Designing a minibinder against a quinolone resistance protein

The target is a quinolone resistance protein from Jeotgalibacillus.

Target sequence: MKKKSKIERPVVSAKIGQGRFNDIYSEEELYLADVMIENEVIGPETLTNLELTRVVFKHVVFEEVVFDKADWTDVSFEHCDLSNSKITNASLHRVSFQECKLIGIEISESNWIHVSMNECIGNFSNIVESRLKLVKFSETLMNNASFYDNELLHVEMERCELEDASFIEMPMSGLDISTCSFEKINVAKEQLAGCTVAPHQAIEFSKLMGLIVTNE

Starting binder sequence: MNEELKKKLNDPEIREIMAEVLREVLGEGSGDNPPVISEIVEGIDEEDFPVLRTLLKRFREETNPKRRAVLLQLIFQLVKKIIEEYARRR

Co-folded model of the target and the binder:
């Protein structure tokens, strides 16, 4: 019997108050805690060492923002747009993205634990050289997304779109894509060991082994 | 205007990708005049323009050969989507 991993959600106060993103500049170090940021447009800019603790973003647009060496704990993004932004050298712990646009986002050299993306659009995203542990993608579009040289531990993809997505230089062991939709996915046969797939997906993957499949 | 994007698409490495995608979408031996870069750029979906611009910028700034290859593949896939949409309208 397979064990189900529980993805912890951000823990924030029910009485969280409104704030302004520009408050990160109140001190020498970029920091924001215990606040909801709503209806702002941020960037373009590079934010280095931005620490976020118990922060909720609602309806925020991040225009080509680079989050370098970010340290986020208990952060929720709801109906936000982080398209074409970059998160690099970051540590994310209990972070959620709900109904967000993440088109063309780059995530690199980062460590994620207890992270969820629900009902997001992540087409053309690029996740590179990162460690993802206890991460769930649910009902998320990731067409043409690229996963390169990542370490995945207890990563779930539930009812996602993966058309022309690429999984390169990384084992797919333990990954379950059986509820995901795609006709073509870019993988090497050597990296499929331990990947859980649906029967119709298995037929398509058999072609990587040189099988010729009839159209009956 | 989109003059900077047109210049980036004419870079030799990117131009080879454009030629490969045009051949893939339109087929070898079509014989017809292929669309010029300017026609394709002017027809780009509003959402695709900033993604393509960002990927091209990342590619030019990236120095790691393996990461550059990943970015080229993303650019290839986006350019293919754009050209397929252009061809569908014709």
């Amino acid at each position: 019997m397979k064990k189900k991993s529980k993805i912890e959600r951000p823990v924030v106060s029910a009485k969280i108050g409104q704030g302004r993103f520009n408050d990160i500049y109140s001190e020498e170090e970029l920091y924001l805690a215990d606040v909801m940021i709503e209806n702002e447009v941020i960037g373009p800019e590079t934010l280095t060492n931005l620490e976020l603790t118990r922060v909720v973003f609602k309806h925020v647009v991040f225009e080509e923002v680079v989050f370098d060496k970010a340290d986020w704990t208990d952060v929720s993004f709801e109906h936000c747009d982080l398209s074409n932004s970059k998160i690099t050298n970051a540590s994310l712990h209990r972070v959620s993205f709900q109904e967000c646009k993440l088109i063309g986002i780059e995530i690199s050299e980062s460590n994620w634990i207890h992270v969820s993306m629900n009902e997001c659009i992540g087409n053309f995203s690029n996740i590179v050289e990162s460690r993802l542990k206890l991460v769930k993608f649910s009902e998320t579009l990731m067409n043409n997304a690229s996963f390169y040289d990542n370490e995945l531990l207890h990563v779930e993809m539930e009812r996602c779109e993966l058309e022309d997505a690429s999984f390169i230089e990384m084992p797919m062991s333990g990954l379950d894509i059986s509820t995901c939709s795609f006709e073509k996915i870019n993988v090497a046969k050597e990296q499929l060991a331990g990947c859980t797939v649906a029967p119709h997906q298995a037929i398509e993957f058999s072609k990587l082994m040189g099988l010729i499949v009839t159209n009956e | 205007m989109n003059e900077e994007l047109k210049k980036k698409l004419n870079d030799p490495e990117i131009r080879e990708i454009m030629a490969e995608v045009l051949r893939e979408v339109l087929g070898e031996g079509s014989g017809d005049n292929p669309p010029v870069i300017s026609e394709i750029v002017e027809g780009i979906d509003e959402e695709d323009f900033p993604v393509l611009r960002t990927l091209l910028k990342r590619f030019r700034e990236e120095t790691n050969p393996k990461r550059r290859a990943v970015l080229l593949q993303l650019i290839f896939q986006l350019v293919k989507k754009i050209i397929e949409e252009y061809a569908r309208r014709r």

All structures and binding effects described here are computed, and none has been measured.

Trial 1. What does Q77K, in the binder's helix 5, do to the starting design?

Result: The replacement is predicted to boost binding. Q77 rests against the target's N144. K77 keeps that contact and adds hydrogen bonds to the target's S166 and the backbone of D164. Lysine's longer chain probably carries its amino group within reach of these acceptors. Q77K is kept, and this design becomes the reference, the best so far, on which trials are built and against which they are judged.

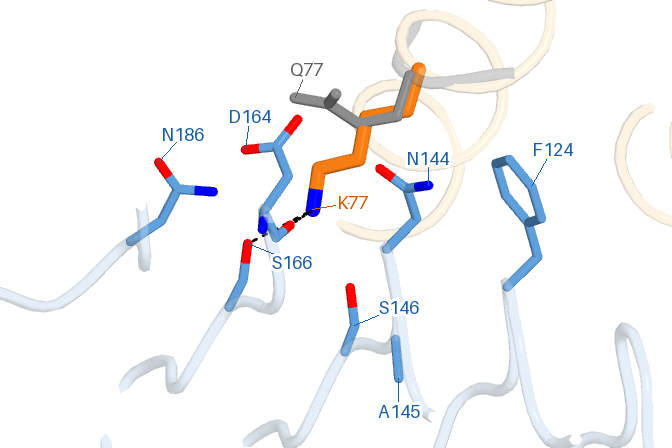
Q77K near target N144, D164 and S166, with the old side chain in gray, the new one in orange and the target's residues in blue. Here and below, any dashes link polar atoms that lie close in one sampled model; only those that persist from model to model count as bonds in the text.

Trial 2. What happens with R67K/K81R, which exchanges basic residues in helix 5?

Result: This is a far poorer predicted binder. R67 lies against the target's E109 and V128 and forms salt bridges with E109 and E129, whereas K67 retains only the bridge to E109. Position 81 touches the target's F124 with either side chain. Arginine's broad guanidinium group can span neighboring carboxylates more readily than lysine's compact tip, so position 67 is the likelier cause, though the replacements are not tested apart. The reference stays.

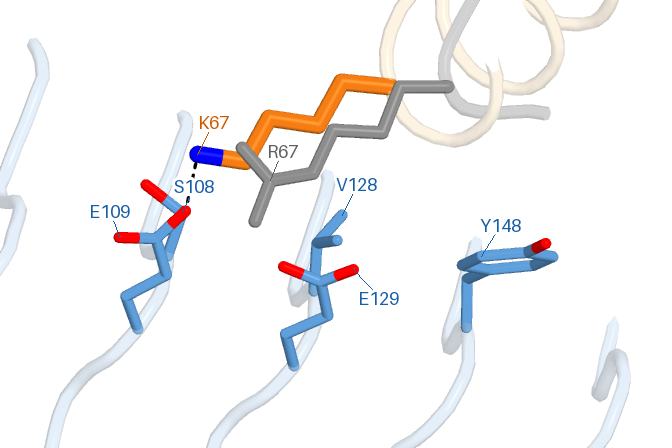
R67K beside target E109, V128 and E129.

Trial 3. How does P50V/R58E, in the binder's helix 4, fare?

Result: The modelled interface deteriorates sharply. R58 hydrogen bonds to the target's backbone at S85 and G104, and both lies against E106 and forms a salt bridge with it. E58 loses all of this and brings a negative charge close to E106. V50 sits more fully against the target's N84 than P50 does, but any gain there is probably outweighed at position 58. Neither replacement is kept.

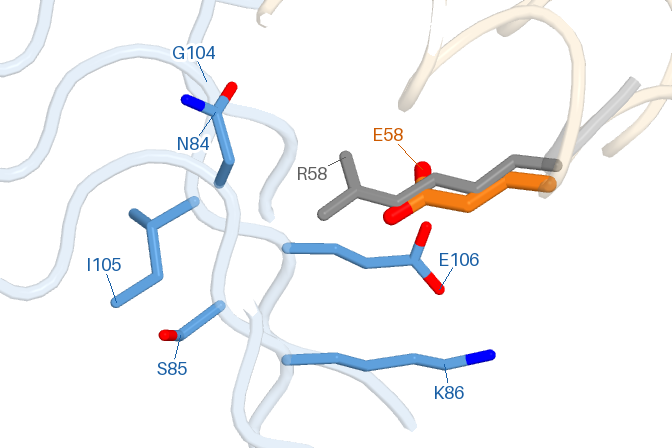
R58E with target S85, G104 and E106.

Trial 4. What follows from V51L/R67E, in helices 4 and 5?

Result: The variant is much less likely to bind, by the model, and cannot be placed reliably on the target. In the reference, V51 only grazes the target's N84, I103, G104 and F124, while R67 pairs with E109 and E129. A glutamate facing those acids would be expected to repel them, although the bulkier L51 may also contribute. Both replacements are dropped.

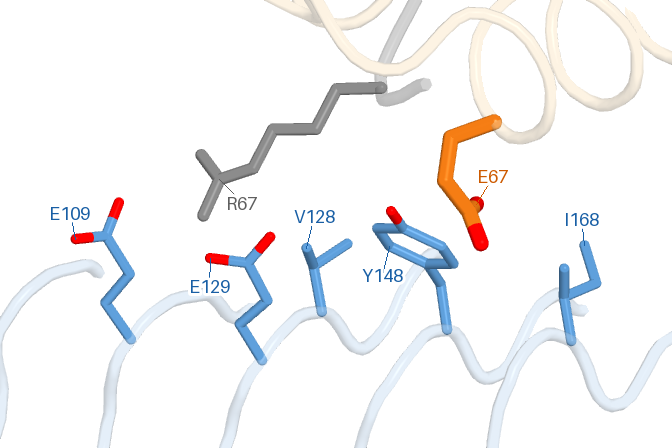
R67E, with the variant laid onto the earlier design's pose, near target E109, V128 and E129.

Trial 5. What about N64R, in the binder loop between helices 4 and 5?

Result: Predicted binding is essentially unchanged. N64 has no lasting contact with the target. R64 forms a salt bridge with the target's E109, and the binder's R67 gains contact with the target's Y148. Since R67 already pairs with E109, another positive charge may add little. The reference keeps N64.

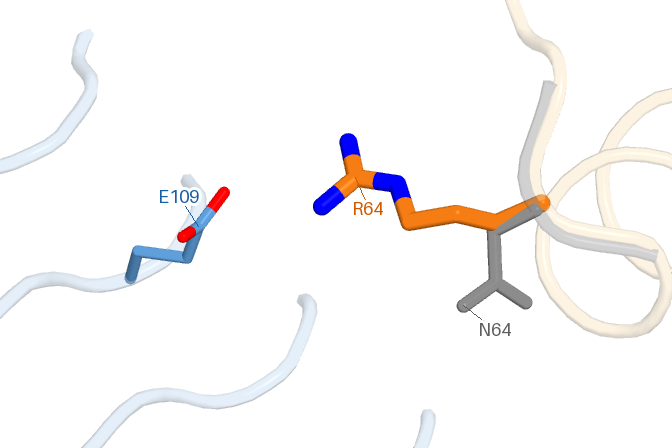
N64R and target E109.

Trial 6. How does the binder respond to R58Y/R67N, in helices 4 and 5?

Result: It is predicted to bind far more weakly, and no dependable bound structure emerges. Tyrosine and asparagine can form hydrogen bonds, but neither supplies the positive charge that the arginines present to the target's E106, E109 and E129. Losing these pairings is a plausible cause, though the share of each position is unknown. The arginines stay.

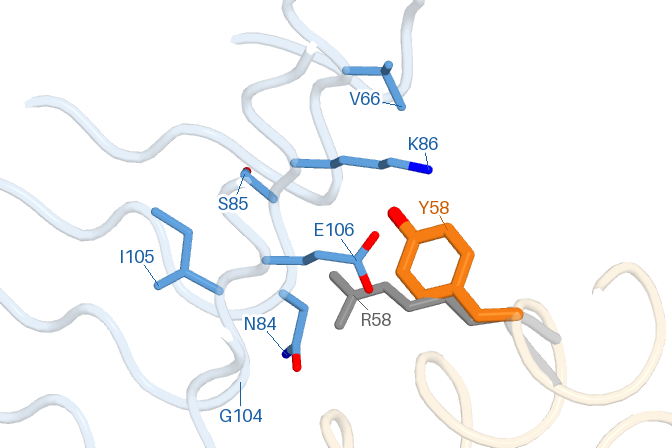
R58Y, with the variant laid onto the earlier design's pose, beside target S85, G104 and E106.

Trial 7. What is the effect of L78A, in helix 5?

Result: L78A is predicted to diminish binding. Like leucine, A78 touches the target's F124, but the binder's L74 loses its contact with that ring while V51 gains one. A methyl group covers much less of an aromatic surface than leucine does, so the nonpolar cluster probably fits less well. L78 is retained.

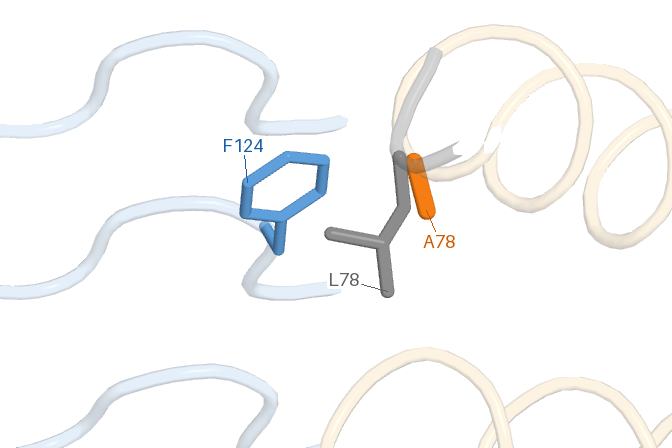
L78A next to target F124.

Trial 8. Where does F49Q/P50R, in helix 4, lead?

Result: The modelled interface improves. Position 49 has no persistent target contact before or after, and R50, like P50, only brushes the target's N84. These contacts do not explain the gain. Removing a proline might steady the helix, but neither replacement can be credited alone. Both join Q77K in the new reference.

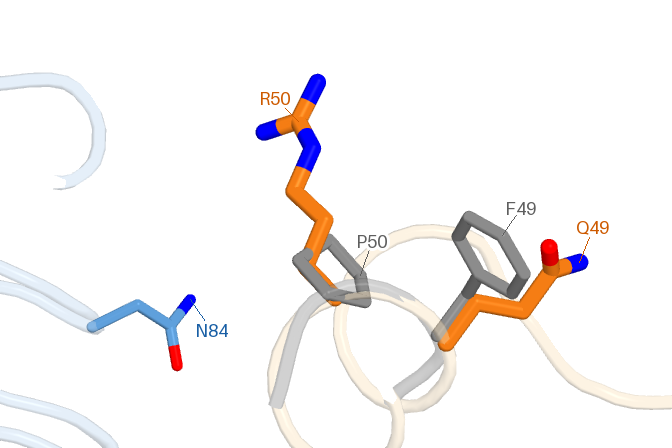
F49Q/P50R, shown with target N84.

Trial 9. What comes of R58M/L78M, which puts methionine into helices 4 and 5?

Result: The pair is predicted to diminish binding severely, leaving the binder's placement uncertain. In the current reference, R58 hydrogen bonds to the target's backbone at N84, S85 and G104 and lies against E106. Methionine is long, but its side chain cannot donate those bonds. That seems a greater loss than exchanging one nonpolar residue for another beside the target's F124, though the effects are not separated. The reference stands.

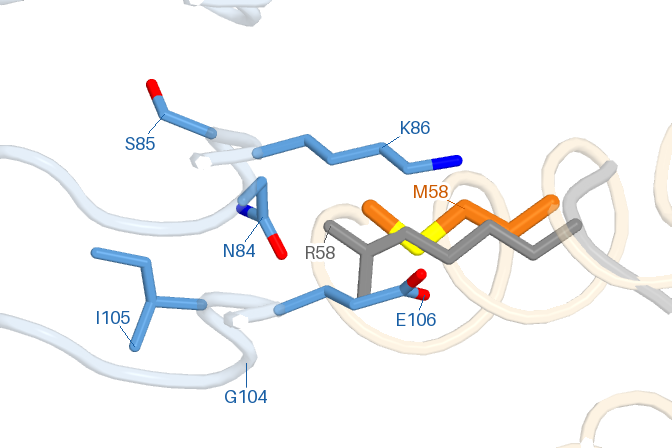
R58M with target N84, S85, G104 and E106.

Trial 10. How does R58K/K66L, in helices 4 and 5, compare?

Result: Binding is predicted to be much weaker, with no trustworthy model of the complex. K58 preserves the charge but lacks arginine's spread of hydrogen bond donors. In the reference, K66 rests on the target's Y148 and forms a salt bridge with E169, which leucine cannot do. Either change, or both, could be responsible, and neither is carried forward.

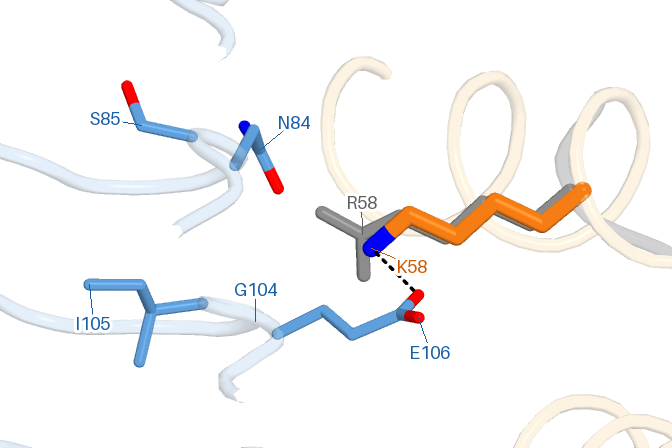
R58K facing target N84, S85, G104 and E106.

Trial 11. What does E47D, in helix 4, change?

Result: The variant is about as likely to bind as the reference, by the model. E47 forms a salt bridge with the target's K101 and touches I103, while the shorter D47 holds no steady contact. These interactions therefore seem to contribute little. With no gain, E47 stays.

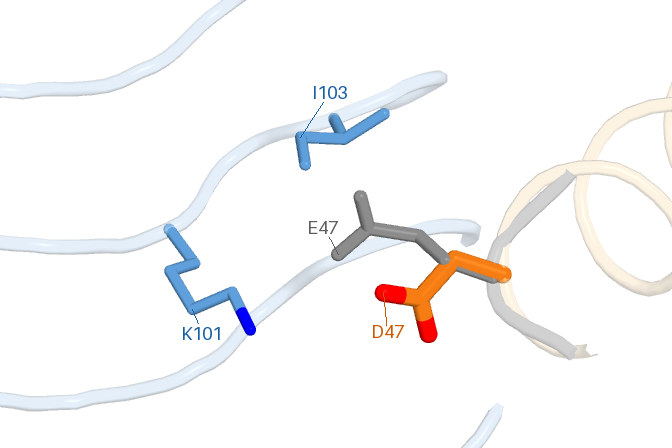
E47D near target K101 and I103.

Trial 12. What happens when helix 4 receives R50Y/T54L?

Result: A much poorer predicted binder emerges, with no reliable position on the target. In the reference, T54 sits against the target's N84 and R50 just skims it. Bulky, more hydrophobic side chains may crowd this polar spot, but that is a guess, and the replacements are not isolated. Both are discarded.

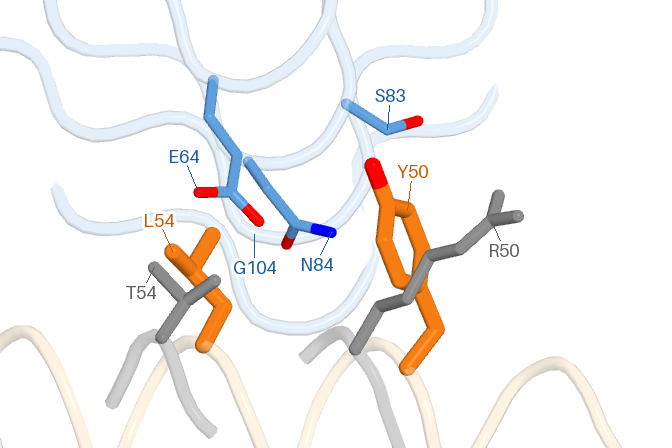
R50Y/T54L with target E64, S83, N84 and G104.

Trial 13. What does R58H do on its own in helix 4?

Result: The modelled interface deteriorates greatly. H58 loses arginine's hydrogen bonds to the target's backbone and makes only glancing contact with N84, S85, K86 and E106. Elsewhere, the binder's R50 comes close to the target's K101 and the binder's E62 to the target's E106, both like-charge pairings. The binder's K66 loses its salt bridge with the target's E169, although the binder's K57 gains one with the target's E64.

This single replacement shows that position 58 matters in itself. Histidine is shorter than arginine and mostly neutral, so it probably cannot hold this part of the interface in place. R58 stays.

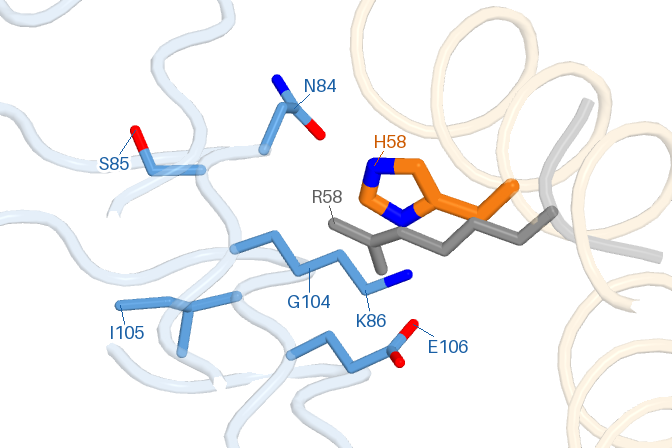
R58H beside target N84, S85, K86 and E106.

Trial 14. How does L74M, in helix 5, perform?

Result: The modelled interface is about as good as before. M74 lies against the target's F124, N126 and S146, just as L74 does. The binder gains contacts from V51 to target F124 and from K77 to target D164, plus a hydrogen bond from T54 to target N84. It loses R58's bond to the target's N84 backbone and K66's contact with target Y148. The shifts appear to balance, and the reference keeps L74.

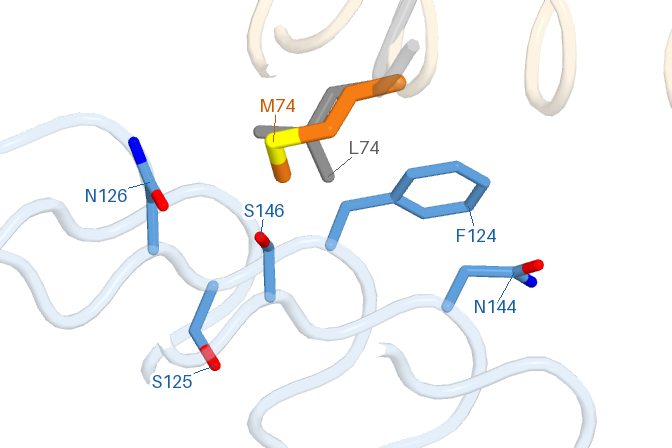
L74M with target F124, N126 and S146.

Trial 15. What about L78I, also in helix 5?

Result: Predicted binding holds roughly steady. I78 meets the target's F124 as leucine does, and the binder's V51 gains contact with the ring too. Alongside L78A, this suggests that nonpolar bulk matters here more than exact branching. The reference is unchanged.

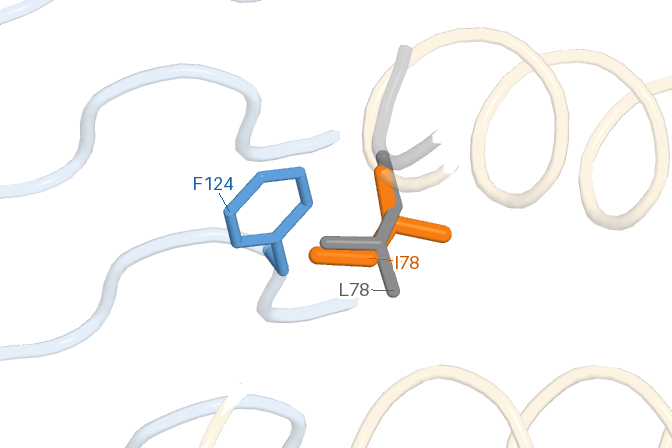
L78I next to target F124.

The best design overall is the reference from trial 8, carrying F49Q/P50R/Q77K. It is a far better predicted binder than the starting design, and its interface is modelled with confidence.

Final binder sequence: MNEELKKKLNDPEIREIMAEVLREVLGEGSGDNPPVISEIVEGIDEEDQRVLRTLLKRFREETNPKRRAVLLQLIFKLVKKIIEEYARRR

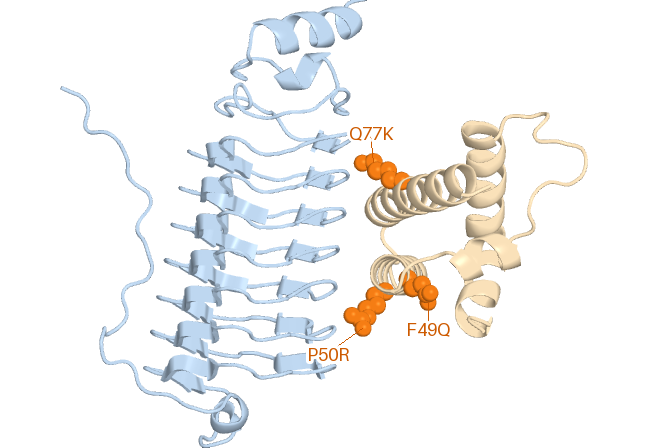
The whole final complex, with the target in pale blue, the binder in pale orange and the side chains that differ from the start as orange spheres.

Against this target, the predictions favor long, basic side chains around a small nonpolar patch. The clearest preference is for arginine at binder position 58, reaching the target's backbone at N84, S85 and G104 beside E106. Arginine also appears favored at 67, facing the target's E109 and E129, though it is only ever replaced together with another residue. Lysine is preferred to glutamine at 77, where it reaches the target's D164 and S166.

The target's F124 is best served by sizeable nonpolar residues, leucine or methionine at binder position 74 and leucine or isoleucine at 78. The binder's K66 and V70 on target Y148, K81 on F124 and T54 on N84 complete the modelled interface, but their individual worth is untested. Q49 and R50 are favored as a pair, while shortening E47 or adding arginine at 64 makes little difference.

The predictions argue against giving up either arginine at 58 or 67, placing acids opposite the target's glutamates, shrinking position 78 to alanine, or combining tyrosine at 50 with leucine at 54.